User: The target is an LLM class flavin-dependent oxidoreductase from the Terrabacteria group, possibly just one domain of it. What site does this nanobody cover?

Target: MLPIVARQADAWHAFGSDDSLARKSRLLDQLAEKAGRDPNAILRSASLSLSRPWDQVRRRAAHLRAAGFGYLIAEWPSEGKGRLSEFVEKVLPELAG

Starting nanobody: QVQLQESGGGLVQAGGSLRLSCAASGTISNYFGLGWYRQAPGKEREFVAAISFGGSTNYADSVKGRFTISRDNAKNTVYLQMNSLKPEDTAVYYCAVLIIRLRERSLEAYWGQGTQVTVSS

Folding the sequences together gives this model.
Amino acid sequence: MLPIVARQADAWHAFGSDDSLARKSRLLDQLAEKAGRDPNAILRSASLSLSRPWDQVRRRAAHLRAAGFGYLIAEWPSEGKGRLSEFVEKVLPELAG
Amino acid sequence: QVQLQESGGGLVQAGGSLRLSCAASGTISNYFGLGWYRQAPGKEREFVAAISFGGSTNYADSVKGRFTISRDNAKNTVYLQMNSLKPEDTAVYYCAVLIIRLRERSLEAYWGQGTQVTVSS
Repeated sequence: MLPIVARQADAWHAFGSDDSLARKSRLLDQLAEKAGRDPNAILRSASLSLSRPWDQVRRRAAHLRAAGFGYLIAEWPSEGKGRLSEFVEKVLPELAG
Repeated sequence: QVQLQESGGGLVQAGGSLRLSCAASGTISNYFGLGWYRQAPGKEREFVAAISFGGSTNYADSVKGRFTISRDNAKNTVYLQMNSLKPEDTAVYYCAVLIIRLRERSLEAYWGQGTQVTVSS
């Protein structure tokens, strides 16, 4: 799957653990370079659950950012709208760190 | 680049039913979790219901038991089945997706243009 993404795709949505996504993202860099493409031309996307303890949310967001993922689809939290407000207030500012 | 198009609104008598649709297009749109919001005249936009890519749902208390959200991944479309409609449900209904842009440190909701639902007494 990654060799096809590296040759042909403008975007890639990935599933998996933080470590698995970091490995796949590094491999995608190598494969894109082999194919003569700029690796940064591929948009990298993953999902982020906002229903987990904030420490887990922060760790995953930081890992994904470090692995080159910049476009996350936030899963609508089962706790409702108030959870989104908490994410904006308590999590987003710390990602600058 | 992200586009959402609502349809299915209309005029219905209290106690009636409507089904709204939200079609998504754009980059990575086949993996979107989608939500519905509504806005009545003079009021703030309020959450109605949401469904994740994997099919998990949640609802506002005011619509639980009356509204059902579902999705058809083959059509990249989400539906809101609205039963037992009340005049208080009168609003413009919007679908939306939540995107986090990590470098910008933003949570952004991308909205459709809305579809009017009017429930007469």

Expert: The binder's CDR3 pairs backbone to backbone with target G70, L72 and A74, beside a helical surface bearing L84, F87 and V88. CDR1 lies across the target's strands near H13 and Y71, while CDR2 and framework residues surround target W76. Numbering is sequential along each chain, not by an antibody scheme. All structures and outcomes here are computed predictions, untested by experiment. Each variant is compared with the reference, the best design so far.

User: What does Y31I+G33N do?

Expert: In CDR1, Y31 rests against target H13 and F15, and the G33 backbone hydrogen-bonds to target W76. The variant ranks worse. N33 forms hydrogen bonds to target S47 and the I73 backbone, but I31 loses F15, and binder I28 loses target A11, H13 and S45. Either mutation could be responsible.

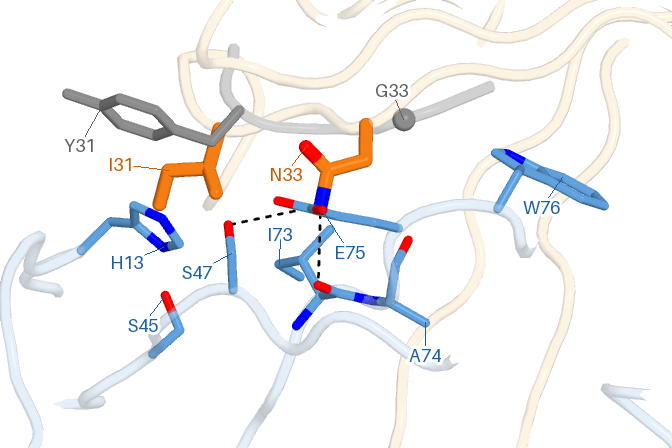
Y31I+G33N, with old side chains in gray, new ones in orange and target residues, including H13, S47 and I73, in blue. The close-ups each come from a single predicted structure, whose polar contacts are dashed; the text counts only contacts that most of the models share.

User: And Y31I alone?

Expert: This replaces only the ring lying against target H13 and F15. Predicted affinity falls. I31 finds no lasting contact, although binder N30 and F32 take over parts of that patch. A flat aromatic side chain probably suits those target rings better than a short, branched one.

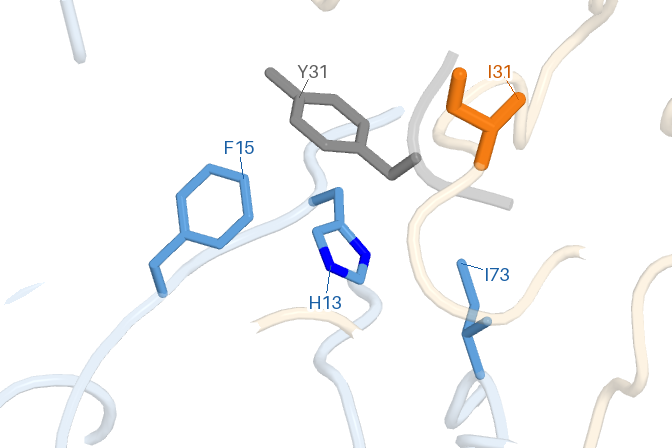
Y31I beside target H13, F15 and I73.

User: What about F32I+L98F?

Expert: Binder F32 leans on target I73. L98, in CDR3, bonds to the target's A74 backbone and touches W76 and L84. This pair comes out far behind in the prediction. I32 only grazes I73, and F98 keeps the bond and W76 but loses L84. Both remain hydrophobic, so shape is the likely problem, though their effects cannot be separated.

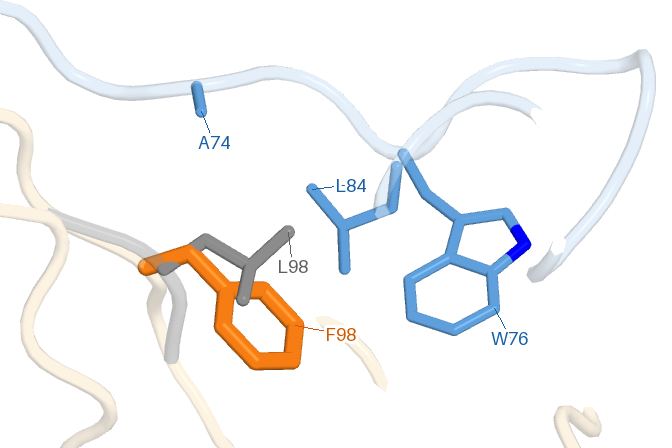
L98F with target A74, W76 and L84.

User: How does I100M fare?

Expert: I100 in CDR3 pairs with the target's L72 backbone and sits against A74 and F87. Methionine ranks far worse. It keeps the pairing and F87 and reaches target L48, L92 and L95, while binder I28 loses some contacts. A longer contact list need not mean a better fit: β-branched isoleucine may hold the strand shape better than flexible methionine.

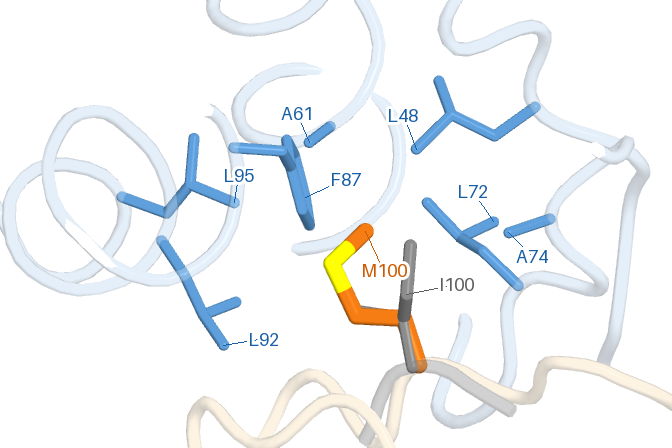
I100M among target L48, L72, F87, L92 and L95.

User: What happens with T27G+S106L?

Expert: T27 in CDR1 only brushes target A11, L43 and Y71, as S106 in CDR3 does target L92. Predicted affinity falls sharply. G27 has no stable contact, and L106 still just skims L92. Such faint contacts explain little, so the cost may lie in loop shape.

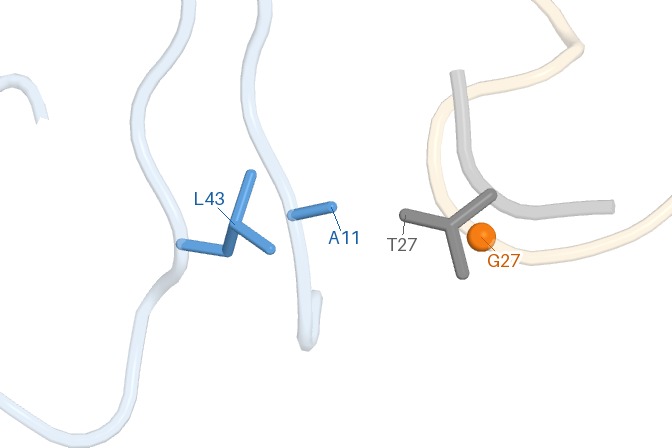
T27G near target A11 and L43.

User: And F32W+L107D?

Expert: Binder F32 touches target I73, and L107 in CDR3 covers target L84 and V88. The variant ranks far worse, and the prediction cannot place it reliably. Putting a charged aspartate against a hydrophobic helix face is a plausible cause, but the tryptophan may contribute.

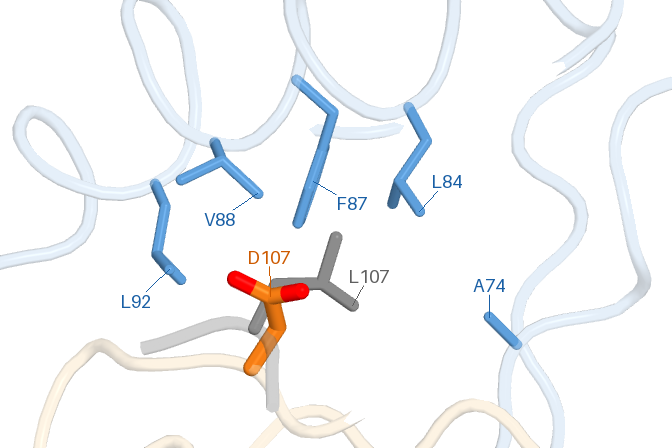
L107D with target L84, F87, V88 and L92.

User: What does F32W do by itself?

Expert: It enlarges the ring that meets target I73, and it comes out behind in the prediction. W32 makes only glancing contact with I73, suggesting that indole fits less well. The setback is smaller than with the pair, which implies that L107D adds harm of its own.

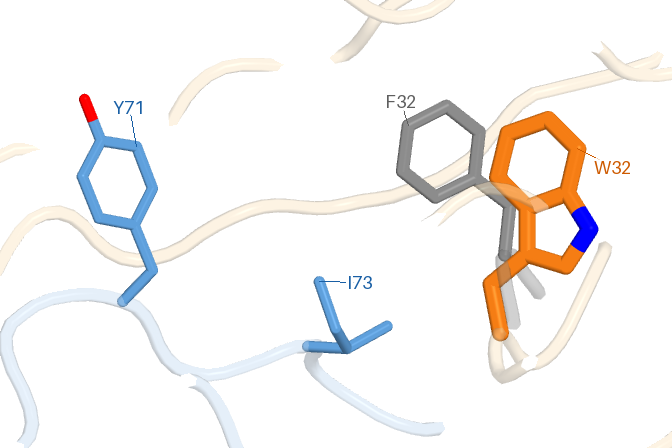
F32W next to target Y71 and I73.

User: How about L102G?

Expert: L102 in CDR3 nestles against target R65, G70 and L72, with a backbone hydrogen bond to G70. Predicted affinity falls steeply, and no dependable binding arrangement emerges. Glycine removes the side chain and loosens the backbone, which probably unfastens this end of the paired strand.

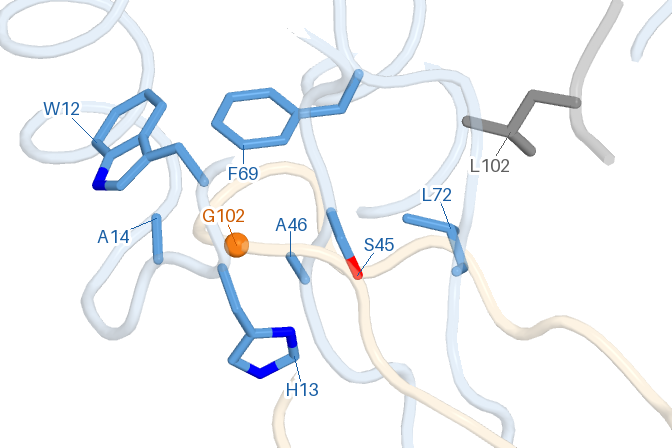
L102G, with the variant overlaid on the reference's pose and target residues including W12, F69 and L72.

User: What about S106G?

Expert: Binder S106 makes only marginal contact with target L92. The variant ranks far worse. G106 remains at the fringe of L92, while binder I28 loses target A11 and H13. The local contacts do not explain so large a change; extra flexibility in CDR3 is one possibility.

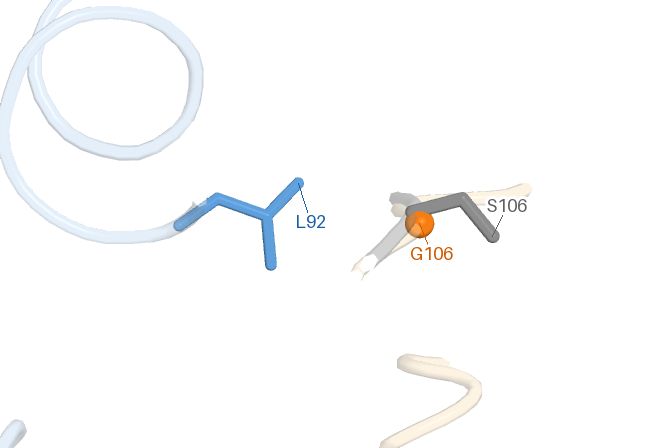
S106G beside target L92.

User: What does I99V change?

Expert: It shortens a CDR3 side chain that lies on target Y71 and I73. Valine comes out far behind in the prediction. It retains both partners, though binder I28 loses target A11 and S45. The missing carbon may leave looser packing, but the contacts alone do not establish that.

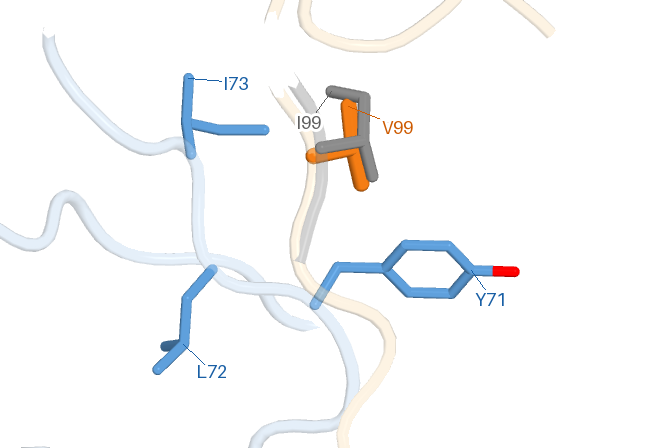
I99V against target Y71, L72 and I73.

User: And L98W?

Expert: Binder L98 pairs with the target's A74 backbone and sits against W76 and L84. With tryptophan, predicted affinity falls a long way. Those contacts survive, but binder I28 loses target A11, H13 and S45, as it does in the variant containing L98F. A bulky ring here may shift how the nanobody sits.

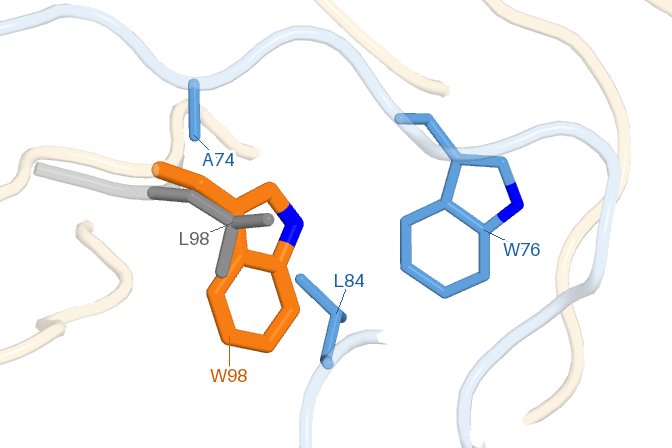
L98W with target A74, W76 and L84.

User: How does T27S+Y31L compare?

Expert: Binder T27 skims target A11, L43 and Y71, while Y31 meets target H13 and F15. The pair ranks worse. S27 brushes only A11, and L31 has no consistent partner, although binder F53 gains contact with target E75. This fits a preference for a ring at position 31, but T27S may share the cost.

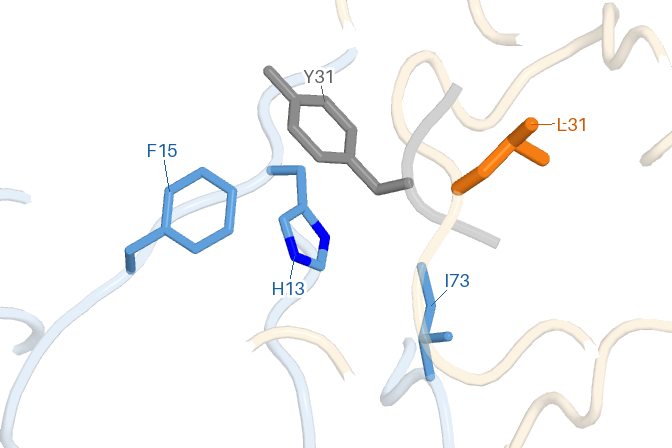
Y31L near target H13, F15 and I73.

User: What about L34I?

Expert: L34 in CDR1 is only just within reach of target W76. Predicted affinity is essentially unchanged. I34 touches W76 just as lightly, so either isomer seems tolerated. The starting design remains the reference.

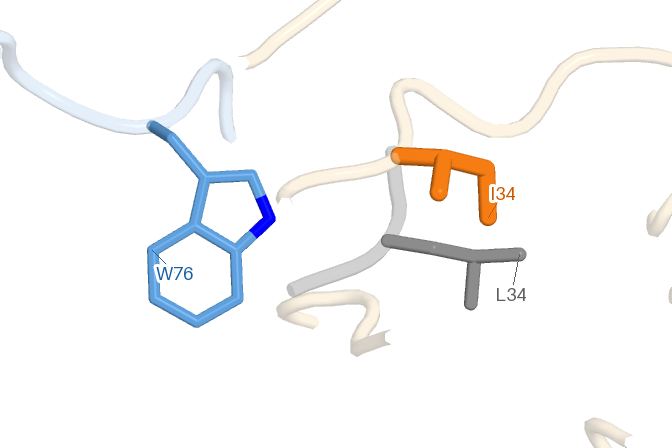
L34I beside target W76.

User: What happens with G33N+R105Q?

Expert: Binder G33 bonds through its backbone to target W76, and R105 in CDR3 rests on target A96. This variant comes out ahead in the prediction and becomes the reference, so both mutations carry forward.

N33 keeps the W76 bond, hydrogen-bonds to the backbone of target I73 and A74, and lies against E75. Q105 retains target A96 and bonds to the P93 backbone. Amides can both donate and accept hydrogen bonds, which likely suits these backbone groups. Neither mutation is tested alone, so the credit cannot be divided, but Y31I may account for the earlier result with G33N.

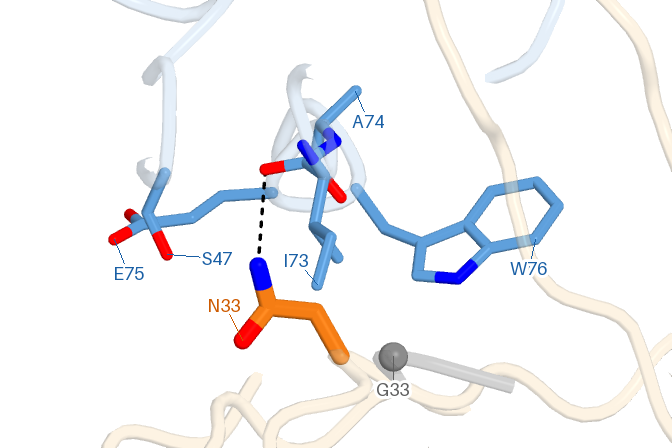
G33N with target S47, I73, A74, E75 and W76.

User: On that reference, what does I28L do?

Expert: There, I28 in CDR1 touches target A11, W12, H13, S45, Y71 and I73. Predicted affinity rises, and I28L joins the reference. L28 keeps only A11 and Y71, while binder L107 regains target L84, a contact lost in the previous step. Leucine may let the loop settle more comfortably, though the contacts give no clear explanation. This also cautions against blaming earlier setbacks on lost I28 contacts alone.

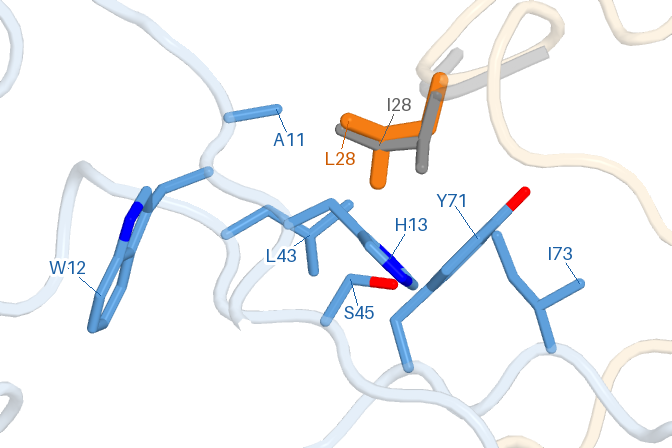
I28L among target A11, W12, H13, S45, Y71 and I73.

User: How does V97M fare?

Expert: V97, at the start of CDR3, lightly brushes target I73 and W76. Methionine ranks worse. It grazes only W76, and hydrogen bonds disappear between binder N33 and target I73 and between binder A96 and target W76. The longer side chain probably disturbs its neighbors.

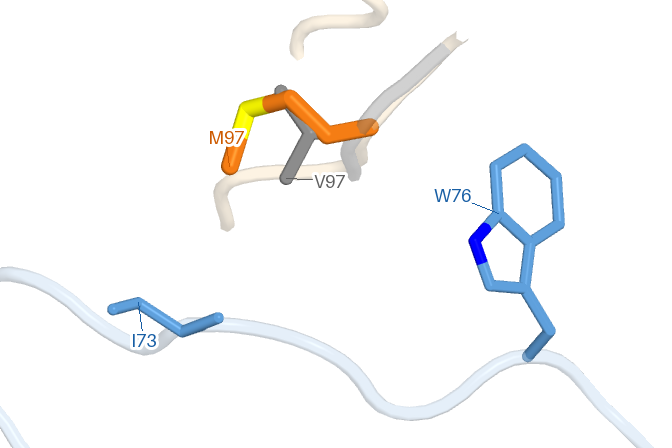
V97M near target I73 and W76.

User: And L107P?

Expert: Binder L107 now covers target L84, F87 and V88. Proline comes out behind in the prediction. It touches target L92 instead, leaving that patch. Its short ring probably cannot match leucine's reach, and it may also bend the loop.

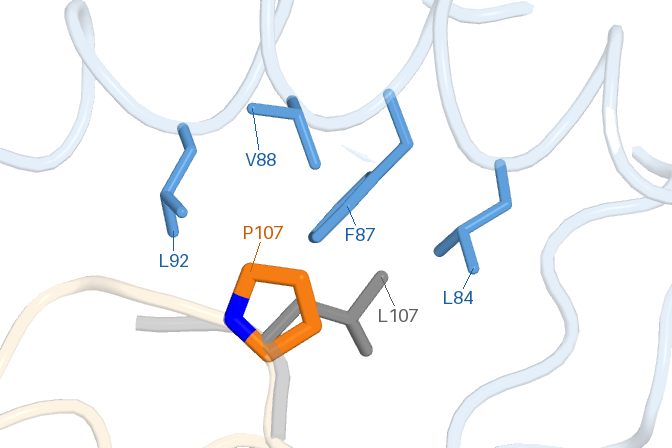
L107P with target L84, F87, V88 and L92.

User: What about Y31I+N33L?

Expert: Binder Y31 lies against target H13 and F15, while N33 hydrogen-bonds to target I73, A74 and W76. Predicted affinity falls sharply. I31 retains only H13, and L33 touches I73 without any of those bonds. Y31I is already unfavorable alone in the starting design, and losing the amide likely adds to the cost.

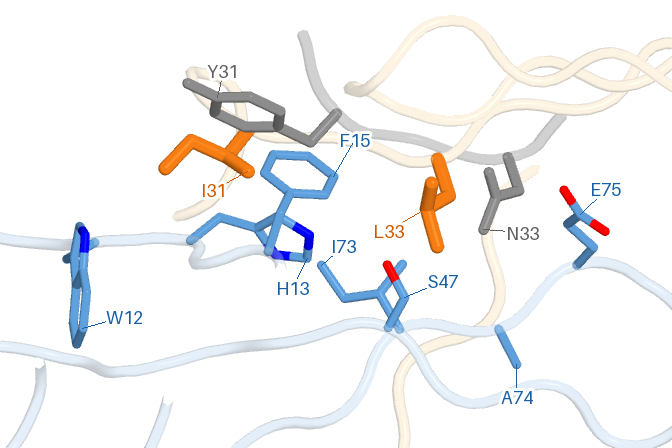
Y31I+N33L with target H13, F15, I73, A74 and E75.

User: Which design ranks best overall?

Expert: It is the starting nanobody with I28L+G33N+R105Q, and its interface is predicted with confidence.

Final nanobody: QVQLQESGGGLVQAGGSLRLSCAASGTLSNYFNLGWYRQAPGKEREFVAAISFGGSTNYADSVKGRFTISRDNAKNTVYLQMNSLKPEDTAVYYCAVLIIRLREQSLEAYWGQGTQVTVSS

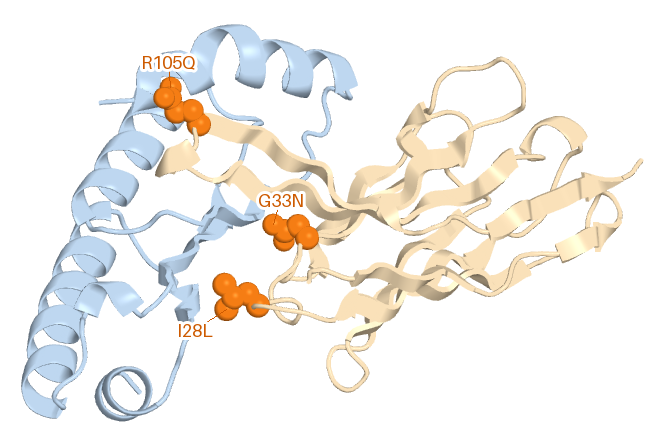
The whole final complex, with the target in pale blue, the binder in pale orange and side chains that differ from the start as orange spheres.

User: What does this target want from a binder?

Expert: The predictions favor a CDR3 strand whose L98, I100 and L102 pair with the backbone of target A74, L72 and G70. Closely sized aliphatic side chains suit this stretch: leucine at 98 and 102, and isoleucine at 99 and 100. Binder L107 covers the target's hydrophobic L84, F87 and V88.

In CDR1, they favor leucine at 28, tyrosine at 31 against target H13 and F15, and phenylalanine at 32 against target I73. Asparagine at 33 and glutamine at 105, taken together, add hydrogen bonds to the target's backbone. Binder Y37 and A50 flank target W76, and binder F53 meets target F15, though no variant tests them.

The predictions argue against glycine at binder positions 102 and 106, methionine at 97 and 100, tryptophan at 32 and 98, valine at 99, aliphatic replacements at 31, and aspartate or proline at 107. Fit and loop shape appear to matter more than how many target residues a side chain reaches.